Shaping a helical minibinder for the BH1601 protein

The site on the BH1601 protein poses a problem of hydrophobic fit. Its helices and loops present aromatic and aliphatic side chains mixed with polar groups, and a binder must cover the greasy parts without stranding the polar ones away from water. Every effect on binding described here comes from a computed interface score rather than an experiment, and the structures are computed too.

Target sequence: MGQVQATTELFQWLNEQTDLTSYQIDLVDGFVFMLKKIKHHGHIRLTAPDTIHPRFWKCHDRTFGYRLMKGNRRRPAHLYKFYFDVAKVEGLLHIHKQSVSLSDKGFQFLTYSKEIQLDRLCHHIWM

Starting binder, 64 residues: MDIIHFLAVKTFLFVKKNLDKLSPEDLLEIKNIFIDIVSRLKKGEISPDDGYEEHKRRTLAIVN

Predicted starting complex, target first:
Amino acid sequence: MGQVQATTELFQWLNEQTDLTSYQIDLVDGFVFMLKKIKHHGHIRLTAPDTIHPRFWKCHDRTFGYRLMKGNRRRPAHLYKFYFDVAKVEGLLHIHKQSVSLSDKGFQFLTYSKEIQLDRLCHHIWM
Amino acid sequence: MDIIHFLAVKTFLFVKKNLDKLSPEDLLEIKNIFIDIVSRLKKGEISPDDGYEEHKRRTLAIVN
């Protein structure tokens, strides 16, 4: 089986498991929402190194209909850790001891098309 | 998005990014890793956080 055919079969199979297009859009929308919320508040409280206060992420759950921060969870769920780590590596945040704020690159990122935003997330998908 | 949906998107994007490095055999292994981890998540045998980290570890090993 050739590489192109094997790739096509895997992508078709994955799309049968989930709506890949819809969830890629959701991935970008959730990332952008995090940045917009940080921008709106000016700064957001950290409770530990690189760890935004759980109440911030509970708001994400409510907005997107997720249940990732159920109960008294103190650490960000997998998706939210991924979002923060990408923002950090891309230089989109000013990270201080007890807070984070949006950097100039973060403001610029919000002006990009969704296609460019997805490409930036894809670059870091396994970080 | 729940953990299973996120893993499916991550698998898709990983393969897209690494097309030049992945043989048909690698792609089959990637699929089998996804199937195994999703099965264990659905059975409650591993937590979402453990499934996320195991999926990352086993999938990255294919190109490293």
């Amino acid at each position: 089986m050739g590489q192109v055919q094997a790739t096509t079969e895997l992508f078709q199979w994955l799309n049968e498991q989930t709506d890949l297009t819809s969830y890629q859009i959701d991935l970008v929308d959730g990332f952008v929402f995090m940045l917009k919320k940080i921008k709106h508040h000016g700064h957001i409280r950290l409770t530990a190194p690189d760890t935004i206060h759980p109440r911030f992420w509970k708001c994400h759950d409510r907005t997107f209909g997720y249940r990732l921060m159920k109960g008294n969870r103190r650490r960000p769920a997998h998706l939210y850790k991924f979002y923060f780590d990408v923002a950090k590596v891309e230089g989109l945040l000013h990270i201080h001891k007890q807070s984070v704020s949006l950097s100039d690159k973060g403001f610029q990122f919000l002006t990009y098309s969704k296609e460019i935003q997805l490409d930036r997330l894809c670059h870091h998908i396994w970080m | 998005m729940d953990i299973i949906h996120f893993l499916a998107v991550k698998t898709f994007l990983f393969v897209k990014k690494n097309l030049d490095k992945l043989s048909p055999e690698d792609l089959l292994e990637i699929k089998n890793i996804f199937i195994d981890i999703v099965s264990r998540l659905k059975k409650g045998e591993i937590s979402p956080d453990d499934g996320y980290e195991e999926h990352k570890r086993r999938t990255l090993a294919i190109v490293n």

The binder has three helices. Helix 1 supplies most of the contacts, helix 2 lies against the target's N-terminal helix, and helix 3 reaches target R73, H78 and W126. Each design makes one or two swaps in the template, meaning the best design so far, and is compared with it.

What does T59I do in helix 3?

Prediction: The swap is essentially neutral by the score. Threonine and isoleucine are both branched near the backbone, and both rest against target W126, so the extra hydrophobicity seems to add little. The template keeps T59.

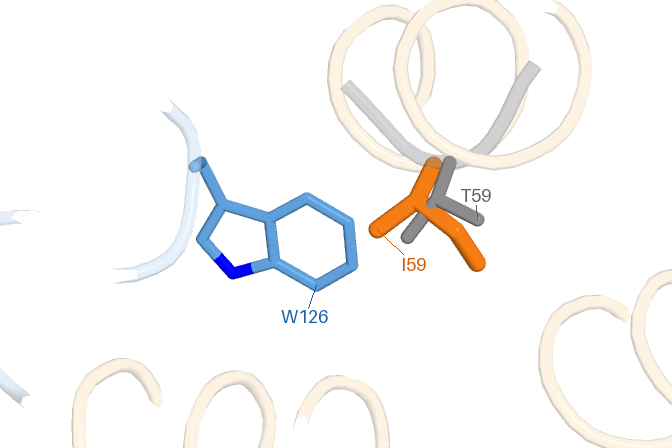
T59I is shown with the old side chain in gray, the new one in orange and target W126 in blue. Each close-up shows one of several predicted models, with close polar atoms joined by dashes; a bond that most other predictions lack is treated as absent in the text.

How does F14D/L19F, a pair of swaps in helix 1, fare?

Prediction: It is strongly disfavored by the calculation. In the template, F14 lies against target W126, while L19 touches target T7 and hydrogen-bonds through its backbone to target Q3. The variant cannot be placed reliably, so its contacts are unknown. Putting a carboxylate in place of an aromatic contact may be costly, but the bulkier F19 could also contribute.

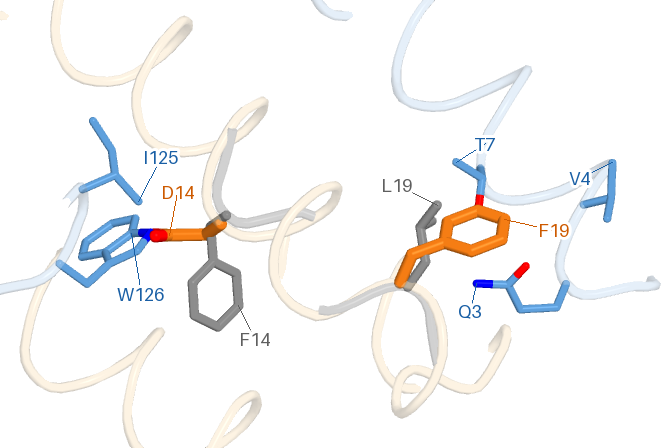
L19F and F14D are laid onto the earlier design's pose, beside target Q3, V4, T7, I125 and W126.

What follows from K56L in helix 3?

Prediction: The predicted effect is negative. Leucine still meets target W126 but cannot make lysine's hydrogen bond to the backbone of target M127, and a new contact between binder L19 and target Q3 does not compensate. This spot by the target's chain end may suit a polar side chain better than a greasy one.

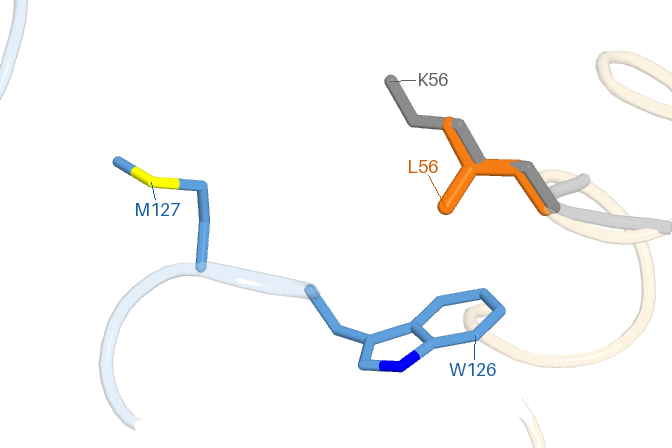
K56L appears with target W126 and M127.

What happens with L13F/L60M, in helices 1 and 3?

Prediction: This design is expected to enhance affinity, and it becomes the template. F13 keeps leucine's contacts with target C122 and I125 and also reaches Q24, while M60 stays on target W126. Binder F6 gains target I125, and binder M1 trades target D26 for L79. The larger ring plausibly fills the space between target helices better, although neither swap is tested alone.

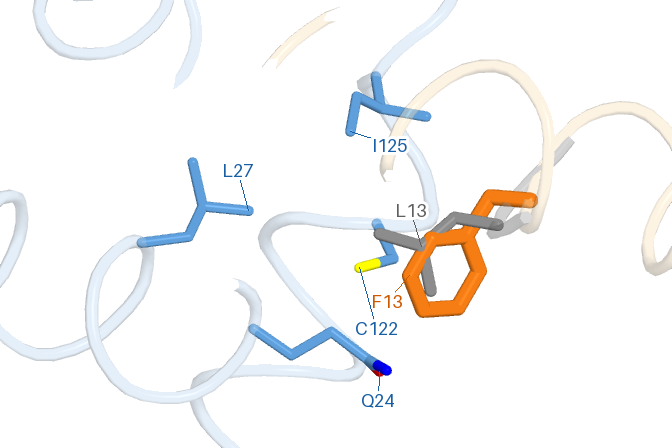
L13F is shown among target Q24, L27, C122 and I125.

Does D2S, in the binder's N-terminal loop, make a difference?

Prediction: It is superior by the score and is carried forward. Aspartate only grazes target L68, and serine has no lasting contact with the target, so direct contacts do not explain the gain.

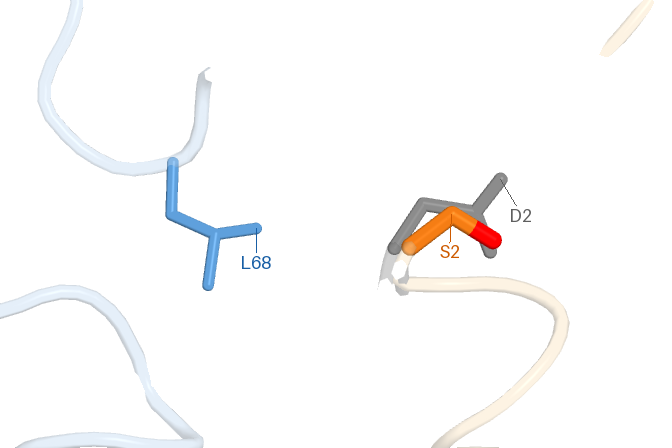
D2S is drawn with target L68.

What if F6Y/Y52F adds a hydroxyl in helix 1 and removes one in helix 3?

Prediction: The pair is predicted to be very harmful. F6 sits among target L27, L79, F82 and I125, whereas Y6 touches only target H78 and L79. Binder M1 also loses its backbone hydrogen bond to target Y66. Since F52 keeps tyrosine's contact with target H78, suspicion falls on bringing a hydroxyl into the hydrophobic cluster, though the two effects are not separated.

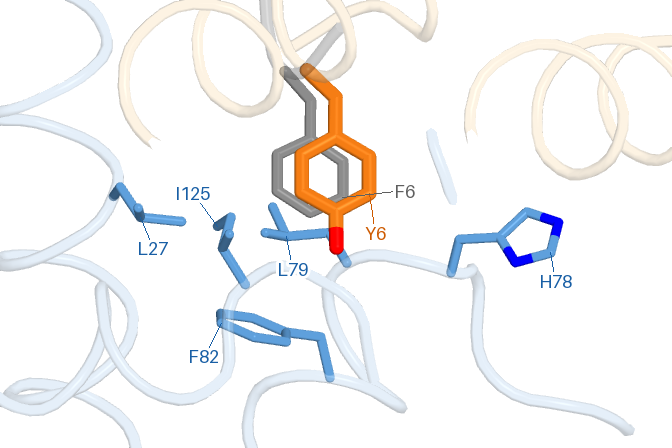
F6Y is shown with target L27, H78, L79, F82 and I125.

How does F12Y/K56S, also in helices 1 and 3, compare?

Prediction: The calculation favors it, and both swaps join the template. Y12 lies against target F11 and L20 as phenylalanine does. S56 gives up most of lysine's contact with target W126, and the backbone hydrogen bond from binder M1 to target Y66 disappears. These contacts offer no clear reason for the improvement, which could come from either swap.

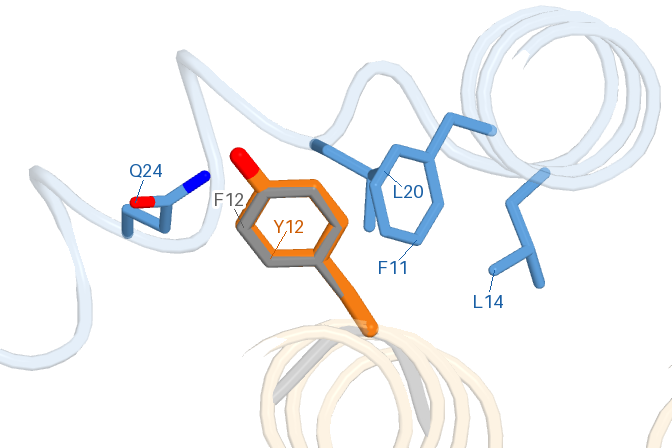
F12Y appears beside target F11, L14, L20 and Q24.

What comes of L27W/E53L, in helices 2 and 3?

Prediction: A large loss of affinity is expected. Binder L27 fits against target A6, T7 and L10, while E53 merely brushes target H78. No dependable binding arrangement emerges for the variant. Tryptophan may be too large for the space between the two helices, but a cost from losing the glutamate cannot be excluded.

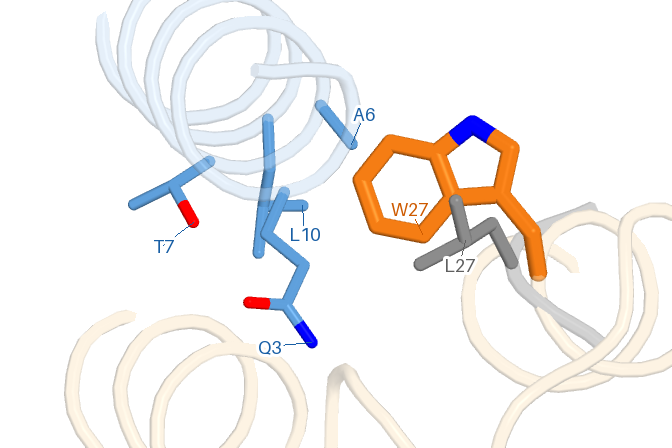
Binder swap L27W is shown with target Q3, A6, T7 and L10.

What does F13M/F14W do at neighboring positions in helix 1?

Prediction: It is far inferior by the score. M13 keeps target C122 and I125 and exchanges target Q24 for L27 and L118. W14 remains against target W126, and binder V15 picks up target L10. The added contacts do not reveal what goes amiss; a flexible chain replacing a rigid ring, or an oversized indole, might fit less well.

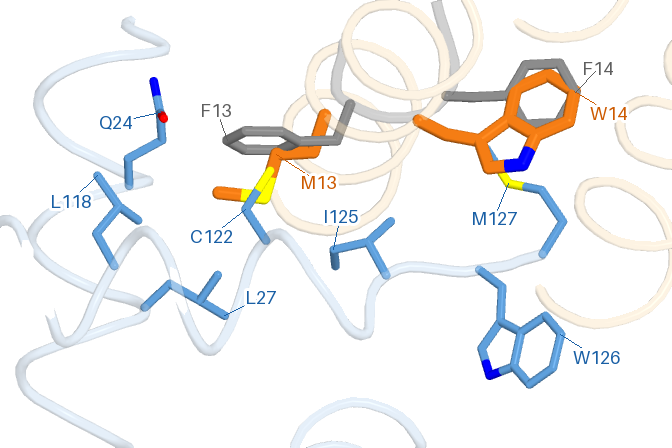
F13M and F14W are drawn with target Q24, L27, L118, C122, I125, W126 and M127.

How do the conservative swaps K10R/I35M, in helices 1 and 2, turn out?

Prediction: They are disfavored by the calculation. R10 preserves lysine's contacts with target I125 and W126 and adds a hydrogen bond to the I125 backbone. M35, like isoleucine, leans on target W13. Binder M1 regains its bond to target Y66, and binder V9 reaches target I125. The contacts leave the decline unexplained.

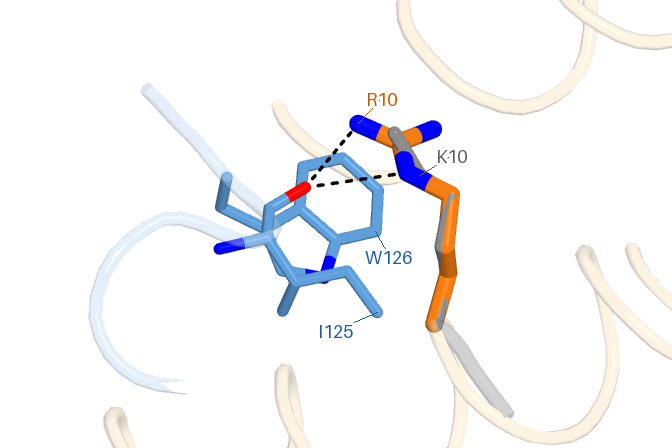
K10R is shown next to target I125 and W126.

What is the effect of F13V/L19E in helix 1?

Prediction: The predicted effect is strongly negative, and the variant's position on the target is uncertain. The template's F13 spans target Q24, C122 and I125, and its L19 covers target T7. Valine may be too short for the first role and glutamate too polar for the second.

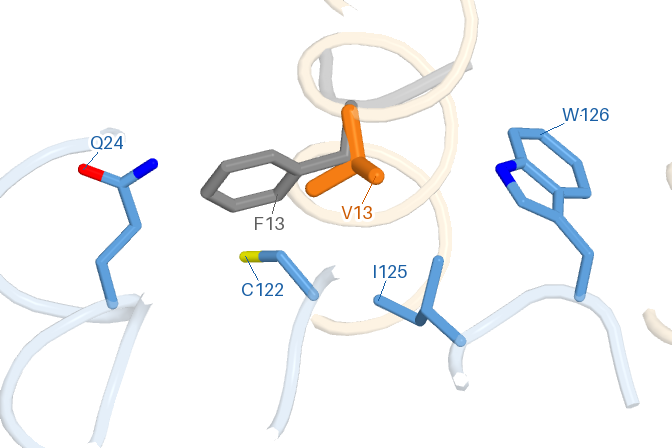
F13V appears with target Q24, C122, I125 and W126.

What happens when M1W changes the binder's first residue?

Prediction: This swap is expected to reduce affinity sharply. Methionine nestles among target Y23, D26, L27, Y66 and L79, and tryptophan loses Y23 and L27 from that set. A slender, flexible side chain seems to reach where a broad ring cannot. As the only swap, it shows that even a terminal residue can matter greatly to the model.

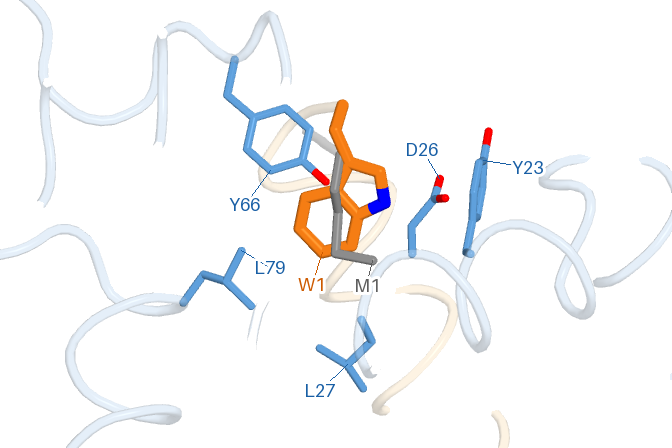
Binder swap M1W is shown among target Y23, D26, L27, Y66 and L79.

Where does L19P/H55L, in helices 1 and 3, leave the design?

Prediction: The calculation disfavors it heavily. P19 keeps the backbone hydrogen bond to target Q3 but loses T7, and L55 fails to hold histidine's contact with target W126. Elsewhere, binder M1 leaves target L79, F6 leaves target I125, and K10 loses its backbone bond to W126. Such scattered losses suggest a shifted binder, perhaps because proline strains helix 1 or because W126 loses a support.

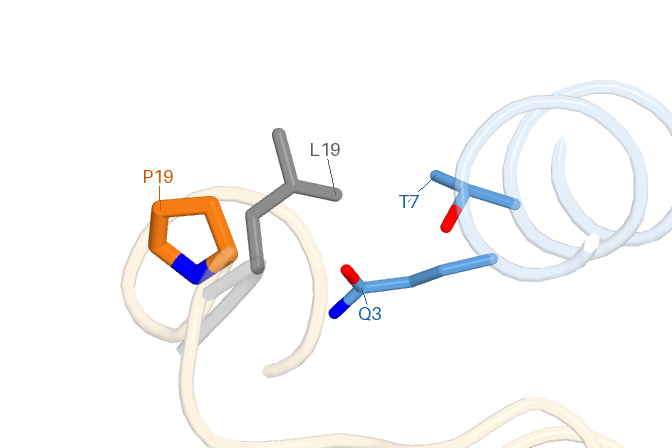
L19P is drawn beside target Q3 and T7.

What about K17R/F34Y, in helices 1 and 2?

Prediction: The design is inferior by the score. K17 hydrogen-bonds to the backbone of target H123, and R17 adds a bond to that of C122. Y34 retains phenylalanine's contacts with target W13 and L14, and binder M1 recovers its bond to target Y66. The new bonds may not repay the cost of taking polar groups out of water, but the contacts show no definite cause.

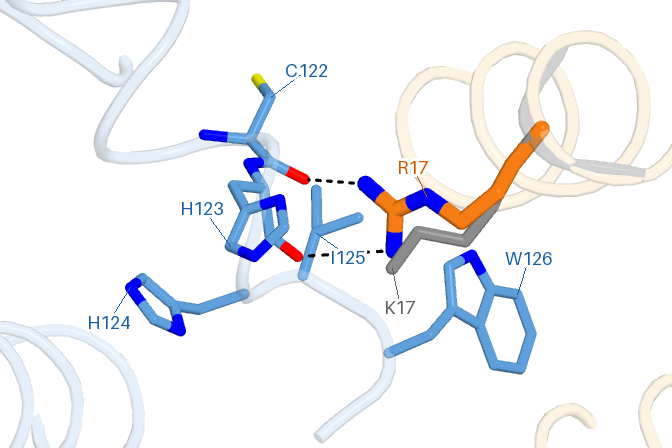
K17R is shown along target residues C122 through W126.

How does Y52D in helix 3 affect the interface?

Prediction: It is predicted to be very harmful. Tyrosine lies against target H78, which aspartate hardly reaches. Binder I3 and F6 now touch H78 and Y12 gains target Q24, but F6 loses target I125 and binder M1 loses target D26. The ring at position 52 probably both covers the histidine and steadies the packing nearby.

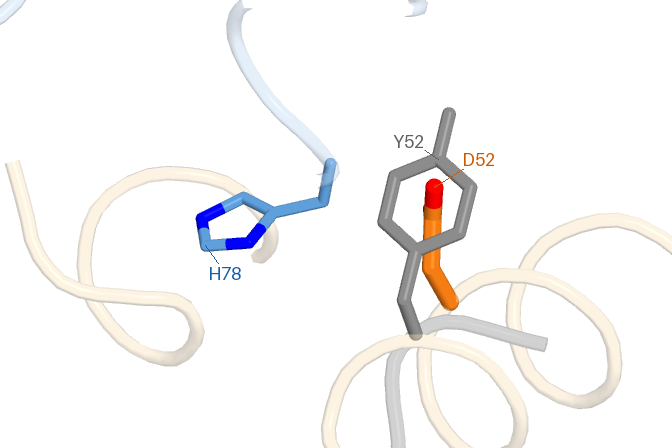
Y52D appears with target H78.

What results from replacing two helix 1 lysines in K10S/K16I?

Prediction: Affinity is expected to fall steeply. S10 still touches target W126 but loses the backbone hydrogen bond to it and the contact with target I125. I16 stays on target F11. Binder F6 shifts from target I125 to H78, and gains at binder M1 and F13 do not compensate. Lysine's long carbon chain may serve as packing material at position 10, though K16I could share the blame.

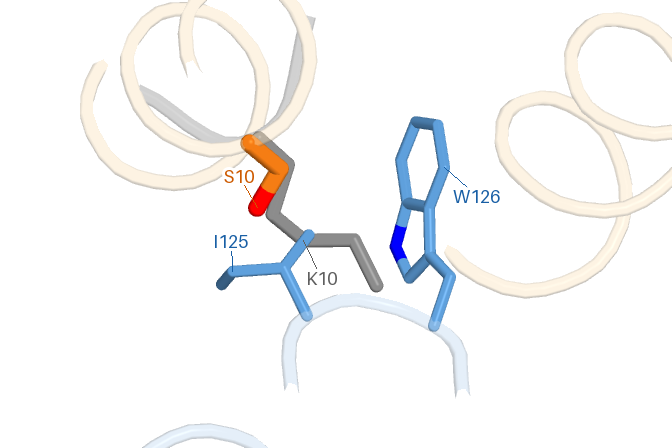
K10S is shown beside target I125 and W126.

What does P24I/H55F bring to helices 2 and 3?

Prediction: Its predicted effect is large and negative. I24 extends proline's contact with target Q3 to G2 and A6. However, F55 does not keep histidine's hold on target W126, and binder K10 and F14 lose that residue too, although K17 gains it. Disrupted packing around this tryptophan is a likely cause, whichever swap sets it off.

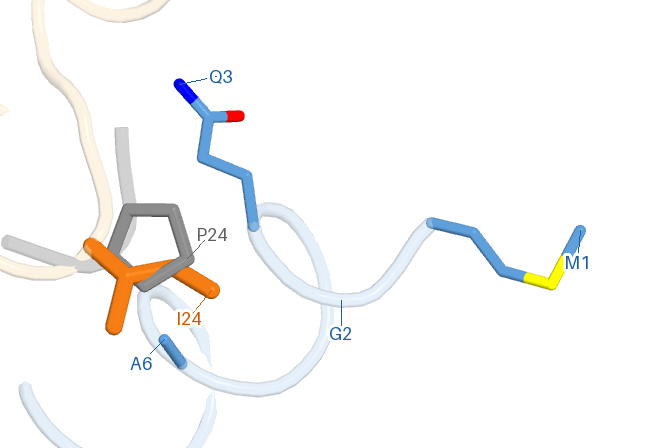
P24I is drawn with target M1, G2, Q3 and A6.

How does F13I/T59S, in helices 1 and 3, perform?

Prediction: It is predicted to be harmful. I13 holds target C122 and I125 and trades Q24 for W126, while S59 touches W126 as threonine does. Binder A8 gains target Y23, and binder M1 regains its bond to target Y66 but loses D26. Losing the ring's reach toward Q24 may matter, although the smaller serine may also contribute.

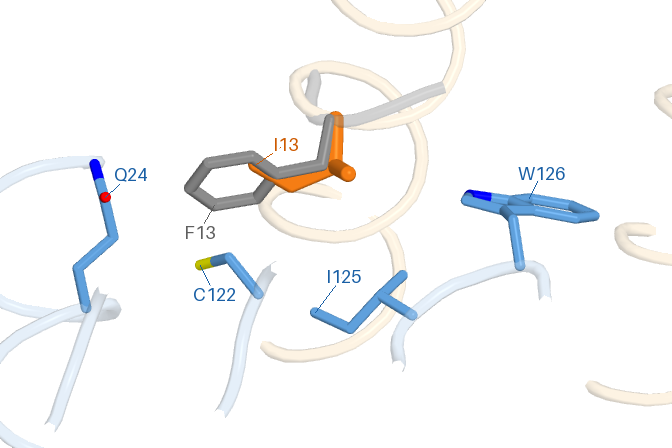
F13I is shown among target Q24, C122, I125 and W126.

The best design overall carries D2S/F12Y/L13F/K56S/L60M. It is far superior to the starting binder by the score, and its interface is modelled with confidence.

Final binder: MSIIHFLAVKTYFFVKKNLDKLSPEDLLEIKNIFIDIVSRLKKGEISPDDGYEEHSRRTMAIVN

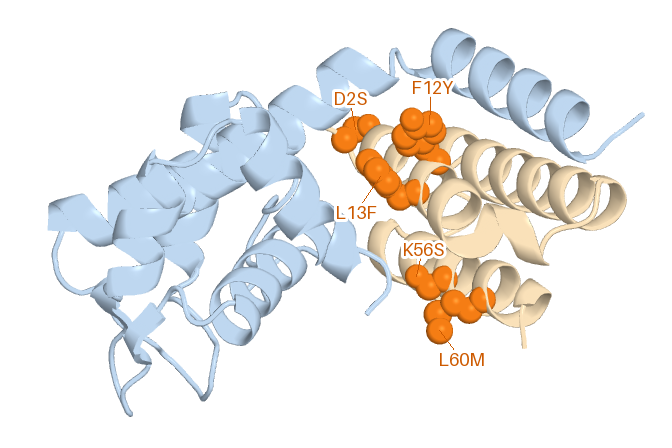
The final complex shows the target in pale blue and the binder in pale orange, with side chains that differ from the start as orange spheres.

For this target, the predictions favor closely sized hydrophobic side chains at the binder's N-terminus and along helix 1. These are a flexible methionine at position 1 reaching target Y23 and L27, phenylalanine at 6 in the cluster around target L79 and F82, and phenylalanine at 13 bridging target Q24, C122 and I125. They also favor an aromatic ring at 52 against target H78, leucines at 19 and 27 along the target's N-terminal helix, and binder K10, F14, H55, T59 and M60 gathered around target W126. Serine suits positions 2 and 56, where it makes little contact, and position 12 accommodates tyrosine.

The predictions discourage charges in place of packing residues at 14, 19 and 52, tryptophan at 1 or 27, proline at 19, and swaps that loosen the grip on target W126. Extra hydrogen bonds or contacts alone do not assure a better predicted affinity. Among the packing positions, the evidence is clearest for 1 and 52, where single swaps isolate the effect, while most of the other preferences are inferred from pairs.